A tryptophan, the only one in the binding site, sat among leucine-rich helices on the TIR domain of human Toll-like receptor 9, the target of this 73-residue minibinder. All structures and binding effects described here were computed, not measured.

Target sequence: LPYDAFVVFDKTQSAVADWVYNELRGQLEECRGRWALRLCLEERDWLPGKTLFENLWASVYGSRKTLFVLAHTDRVSGLLRASFLLAQQRLLEDRKDVVVLVILSPDGRRSRYVRLRQRLCRQSVLLWPHQPSGQRSFWAQLGMAL

Starting binder: GEGMTEVERVASRMLANPEFRVYYKAMRAIYSFLRRIPPSDGDEEAILLASIPILEKLQDKGLAAVLGDDDDD

Each step made two mutations in the parent sequence, meaning the best binder up to that point, and was judged against it.

## Step 1: E8→L and A11→F

In the binder's first helix, E8 rested against target R95 and A11 against target L92. Predicted affinity was essentially unchanged by the mutations, and neither was kept. F11 reached target L91, L92 and R95, but L8 only grazed R95, and binder S12 lost its hydrogen bond to that arginine. Gains and losses may have cancelled.

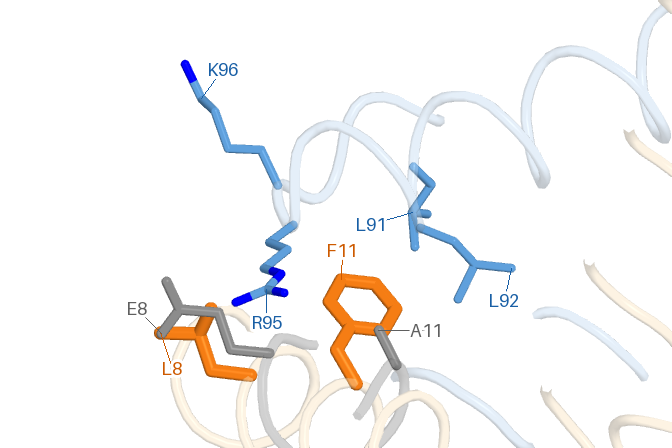
Binder A11→F and E8→L, with old side chains in gray, new ones in orange, and target L91, L92, R95 and K96 in blue. Throughout, dashed lines are the polar contacts of just the one model drawn; the text follows the consensus of the predictions, so the two can differ.

## Step 2: D70→W and D71→G

In the binder's tail, D70 and D71 formed salt bridges with target R119 and R115, respectively. The variant was predicted to bind far more weakly and was dropped. It could not be placed reliably on the target, so its contacts were unknown. Removing negative charge beside these arginines was one plausible cause.

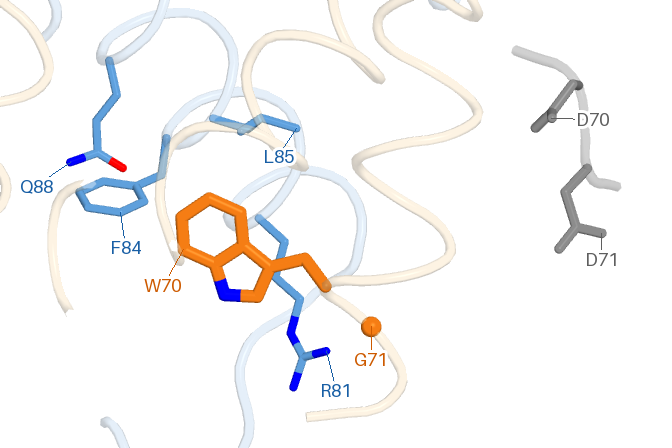
D70→W and D71→G, with the old binder overlaid on the new pose and target R81, F84, L85 and Q88 drawn.

## Step 3: A11→L and L34→F

Binder A11 touched target L92, while L34, in the second helix, lay against target F53. Predicted affinity was far lower, and the parent sequence stood. No trustworthy pose emerged. Since position 11 had accepted phenylalanine in step 1, crowding at position 34 seemed the likelier cause, although neither mutation was tested alone.

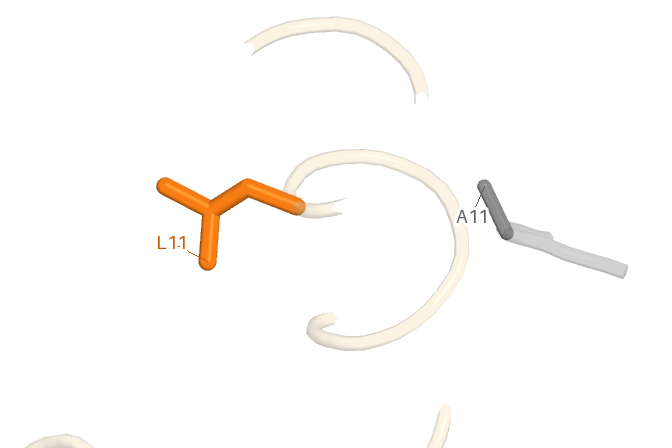
A11→L, with the old binder overlaid on the new pose.

## Step 4: M27→F and I52→L

Binder M27 contacted target L85 and Q89, and I52, in the third helix, covered target G78, R81, A82 and L85. This pair was predicted to bind much more weakly and was discarded. Its placement was too uncertain to assign contacts. A rigid ring or altered branching may have fitted poorly against this target helix.

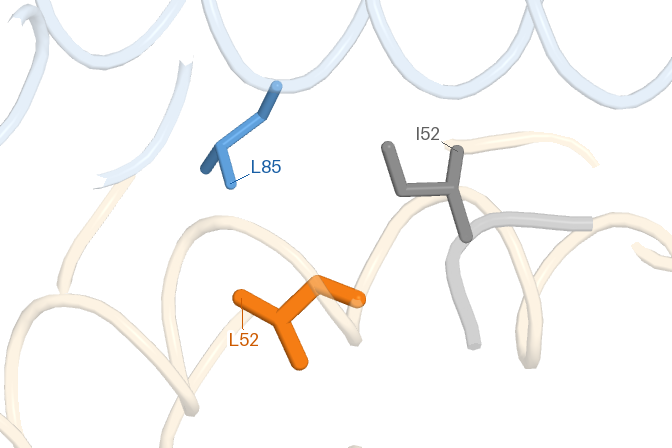
I52→L and target L85, with the old binder overlaid on the new pose.

## Step 5: V10→N and L49→F

Binder V10 scarcely reached target L120, and L49 sat over target G78. The variant was predicted to bind slightly more tightly and became the parent sequence. N10 hydrogen-bonded to the backbone of L120, while F49 spanned target G78 and L52. Either could have helped: an amide can satisfy exposed backbone, and glycine leaves room for a ring.

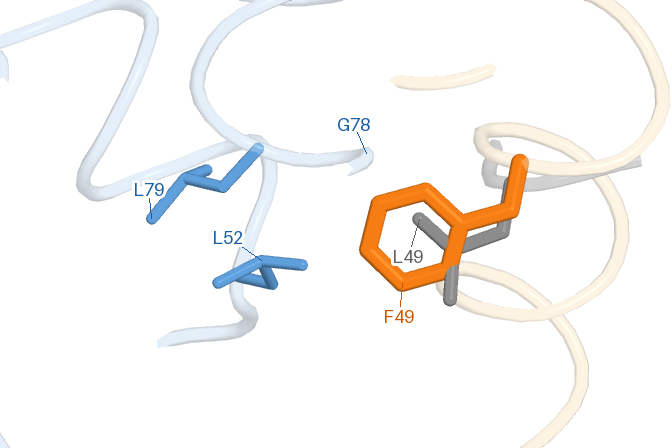
L49→F with target L52, G78 and L79.

## Step 6: A11→V and L15→F

Binder A11 met target L92, whereas L15 only brushed target L92 and R95. Predicted affinity was higher, and both mutations were carried forward. V11 and F15 each packed against L92 and R95. Fuller coverage of the leucine and the arginine's aliphatic stem probably outweighed the loss of binder S12's hydrogen bond, though the credit could not be divided.

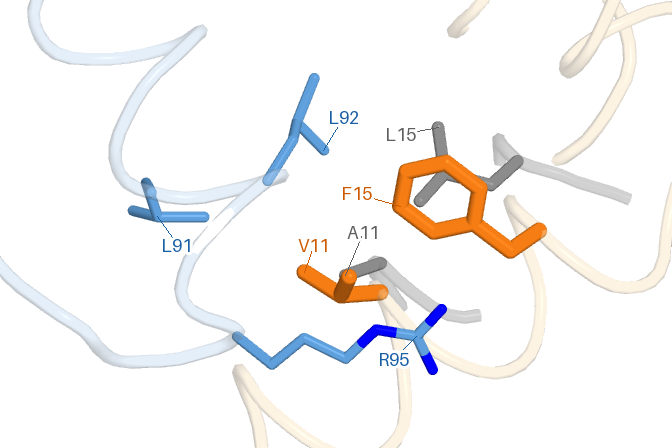
A11→V and L15→F with target L91, L92 and R95.

## Step 7: E44→Y and Q59→W

Binder E44 touched target T51 and hydrogen-bonded to the backbone of target F53, while Q59 leaned on target L85. The mutations lowered predicted affinity and were not retained. Y44 bonded to the backbone of target L52 instead, and W59 contacted target L92 in place of L85. Binder Y24 lost contact with target Q89 and E93, suggesting that added bulk disturbed neighbouring packing.

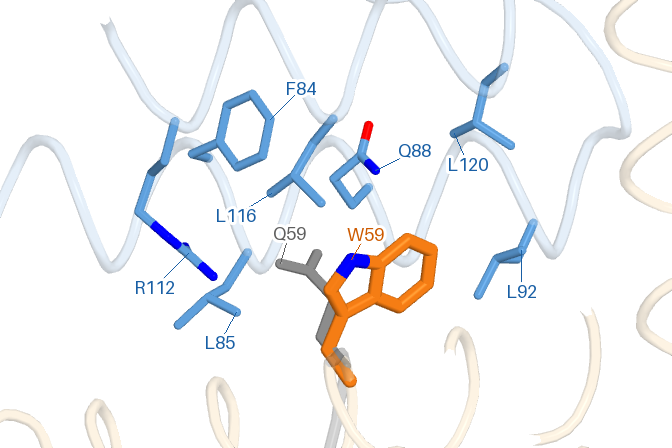
Q59→W with target residues including L85, Q88 and L92.

## Step 8: N10→E and D60→Q

Binder N10 hydrogen-bonded to the backbone of target L120, and D60 formed a salt bridge with target R112. Predicted affinity fell sharply, leaving the parent sequence in place. E10 gained a salt bridge with target R117 but lost the backbone bond, and Q60 held R112 by a hydrogen bond only. Binder E6 and M14 also lost contact with L120. The new charge pair apparently could not offset these losses.

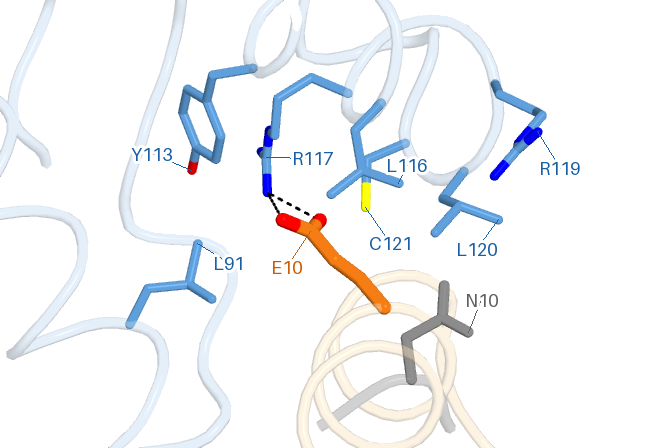
N10→E with target residues including R117, L120 and C121.

## Step 9: S12→N and R28→K

Binder S12 and R28 made only glancing contact with target R95 and Q89, respectively. Predicted affinity was slightly higher, and this variant became the parent sequence. N12 hydrogen-bonded to R95, K28 remained marginal, and binder R35 gained a salt bridge with target E54. Asparagine's longer reach was a plausible, though not isolated, source of the gain.

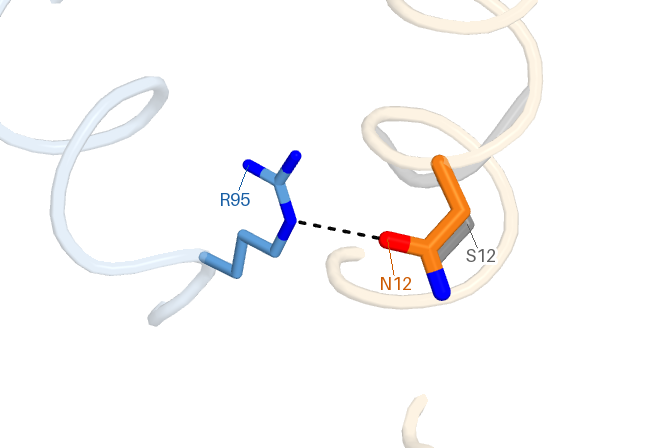
S12→N with target R95.

## Step 10: V7→F and E56→N

Binder V7 nestled among target L91, K96, D97 and C121, while E56 paired with target R81 and touched L85. The variant was predicted to bind more weakly and was set aside. F7 exchanged C121 for target R95 and L120, and binder V11 lost contact with target L92. N56 retained L85 but not the salt bridge. Crowding, lost charge or both could have been responsible.

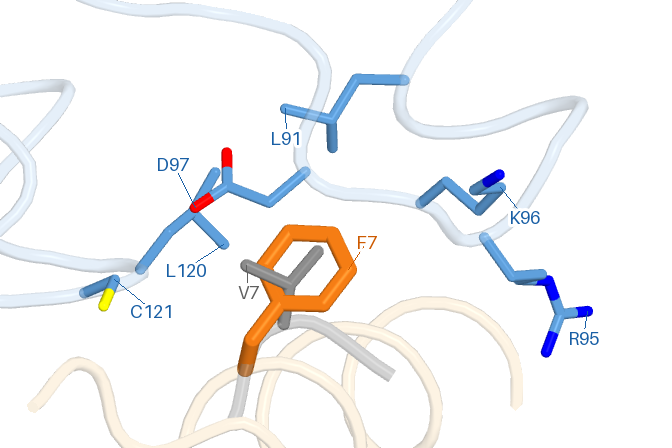
V7→F with target L91, R95, K96, D97, L120 and C121.

## Step 11: R35→H and L63→D

Binder R35 lay across target F53 and W57 and paired with E54, whereas L63 hardly touched target L116 and R119. Predicted affinity stayed about level, so the parent sequence was retained. H35 preserved the aromatic packing and traded the salt bridge for a hydrogen bond to W57. D63 formed a salt bridge with R119, which may have balanced the exchange.

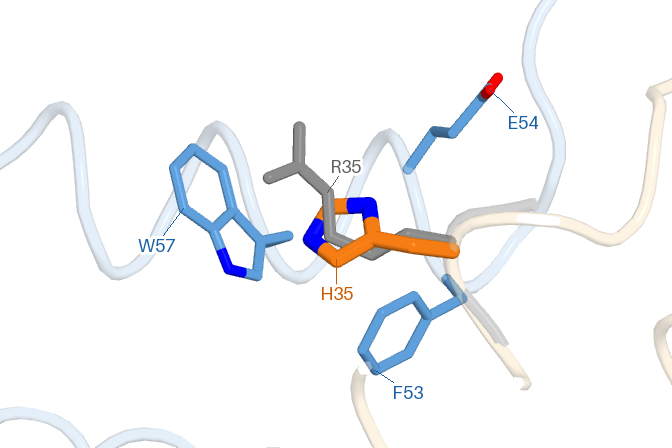
R35→H with target F53, E54 and W57.

## Step 12: N10→V and F15→L

These mutations restored starting residues where binder N10 bonded to the backbone of target L120 and F15 covered target L92 and R95. Predicted affinity was lower, and the reversions were rejected. V10 touched L120 without a hydrogen bond, and L15 merely skimmed R95. This supported a contribution from N10, F15 or both.

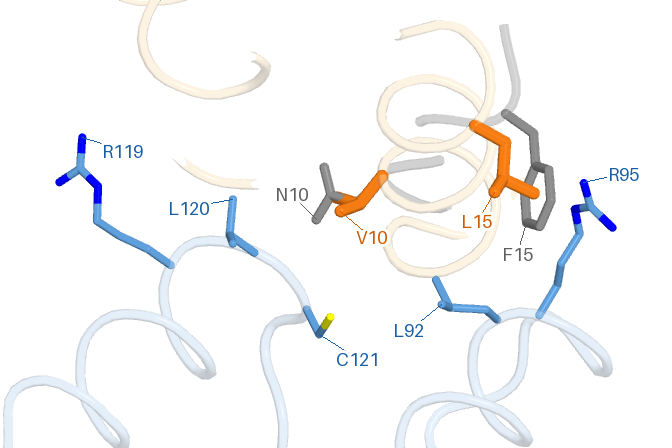
N10→V and F15→L with target residues including L92, R95 and L120.

## Step 13: V7→L and Q59→L

Binder V7 contacted target L91, K96, D97 and C121, and Q59 contacted target L85. The variant was predicted to bind more weakly and was not kept. Both leucines preserved those contacts, with L7 adding target L120 and L59 adding target Q88. However, binder E6 and M14 lost L120, and R35 lost its salt bridge, so the new packing may have come at the expense of existing interactions.

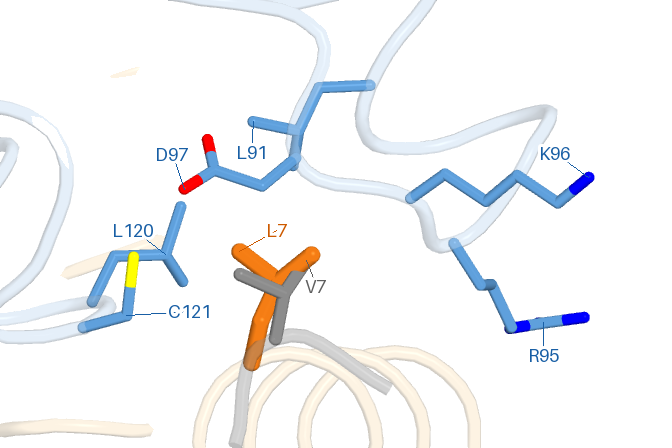
V7→L with target L91, R95, K96, D97, L120 and C121.

## Step 14: Y24→W and L67→Q

Binder Y24 rested on target Q89 and L92, and L67 on target R119. Predicted affinity hardly moved, and the parent sequence stood. W24 kept the same partners, suggesting that either ring suited this surface. Q67 made no lasting target contact, but a new hydrogen bond from the backbone of binder L63 to R119 may have compensated.

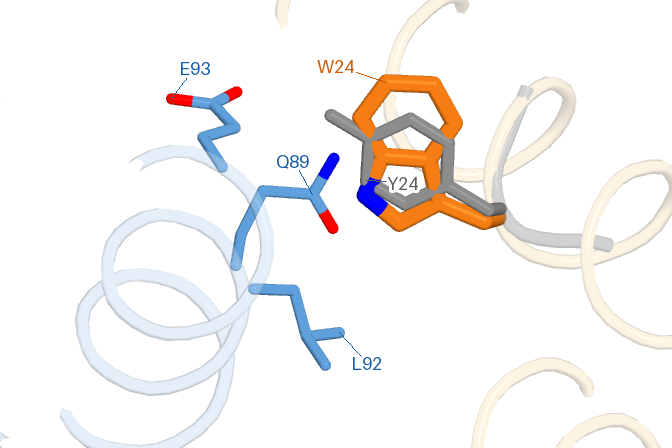
Y24→W with target Q89, L92 and E93.

## Step 15: E6→Y and V7→N

Binder E6 touched target L120, beside V7 in its niche of target L91, K96, D97 and C121. The pair was predicted to bind slightly more weakly and was dropped. Y6 hydrogen-bonded to target R122 and the backbone of R119, while N7 retained only D97 and C121. The new bonds perhaps offset part of the lost nonpolar packing.

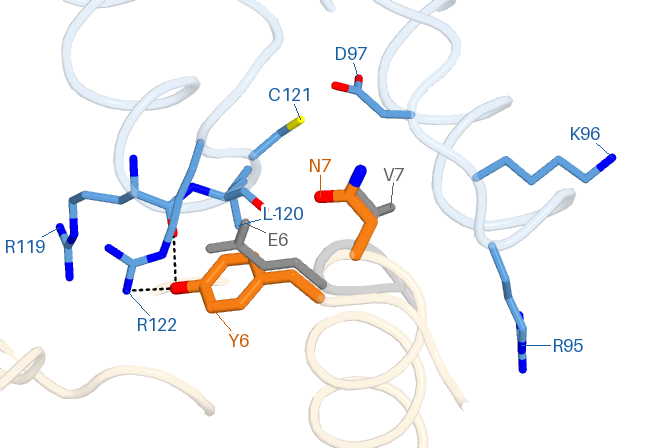
V7→N and E6→Y with target residues including D97, R119, L120, C121 and R122.

## Step 16: R13→K and F15→Y

Binder R13 had no persistent target contact, and F15 lay against target L92 and R95. The variant was predicted to bind about as tightly as the parent sequence and did not replace it. K13 likewise stayed unengaged, while Y15 kept the ring's packing and hydrogen-bonded to the backbone of L92. That bond may only have repaid the cost of stripping water from the hydroxyl.

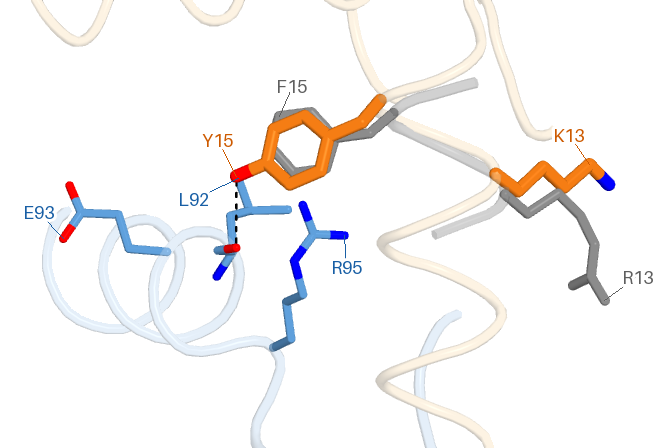
F15→Y and R13→K with target L92, E93 and R95.

## The final design and the target's preferences

The best design came from step 9 and carried V10→N, A11→V, S12→N, L15→F, R28→K and L49→F. It was predicted to bind far more tightly than the starting binder, with a confidently modelled interface.

Final binder: GEGMTEVERNVNRMFANPEFRVYYKAMKAIYSFLRRIPPSDGDEEAILFASIPILEKLQDKGLAAVLGDDDDD

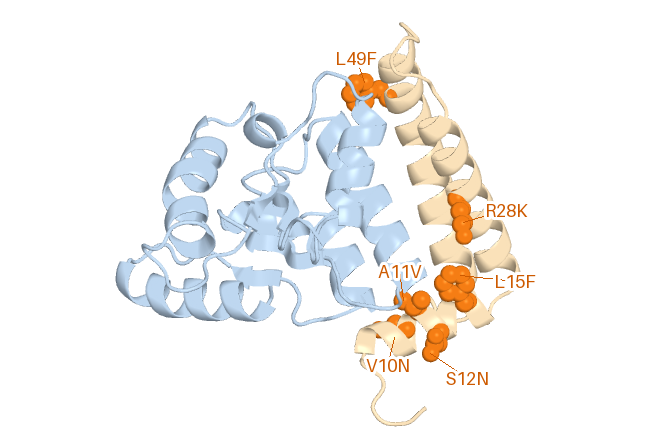
The final complex, with the target in pale blue, the binder in pale orange, and side chains differing from the start as orange spheres.

Because mutations came in pairs, preferences at single positions remained inferences. In the binder's first helix, the predictions favored a compact valine at 7, asparagine at 10 for the backbone of target L120, and valine at 11 with an aromatic ring at 15 over target L92 and R95. Asparagine at 12, bonding to R95, and phenylalanine at 49, over target G78 and L52, accompanied slight gains. Binder Y31, L34, R35 and L48 surrounded target F53, with R35 also reaching W57, and position 24 accepted tyrosine or tryptophan.

The predictions also favored keeping acidic residues at binder positions 56 and 60, opposite target R81 and R112, and in the tail. They disfavored variants that removed those charges, made position 7 larger or polar, replaced E44 or Q59 with more hydrophobic side chains, or altered the packing residues M27, L34 and I52.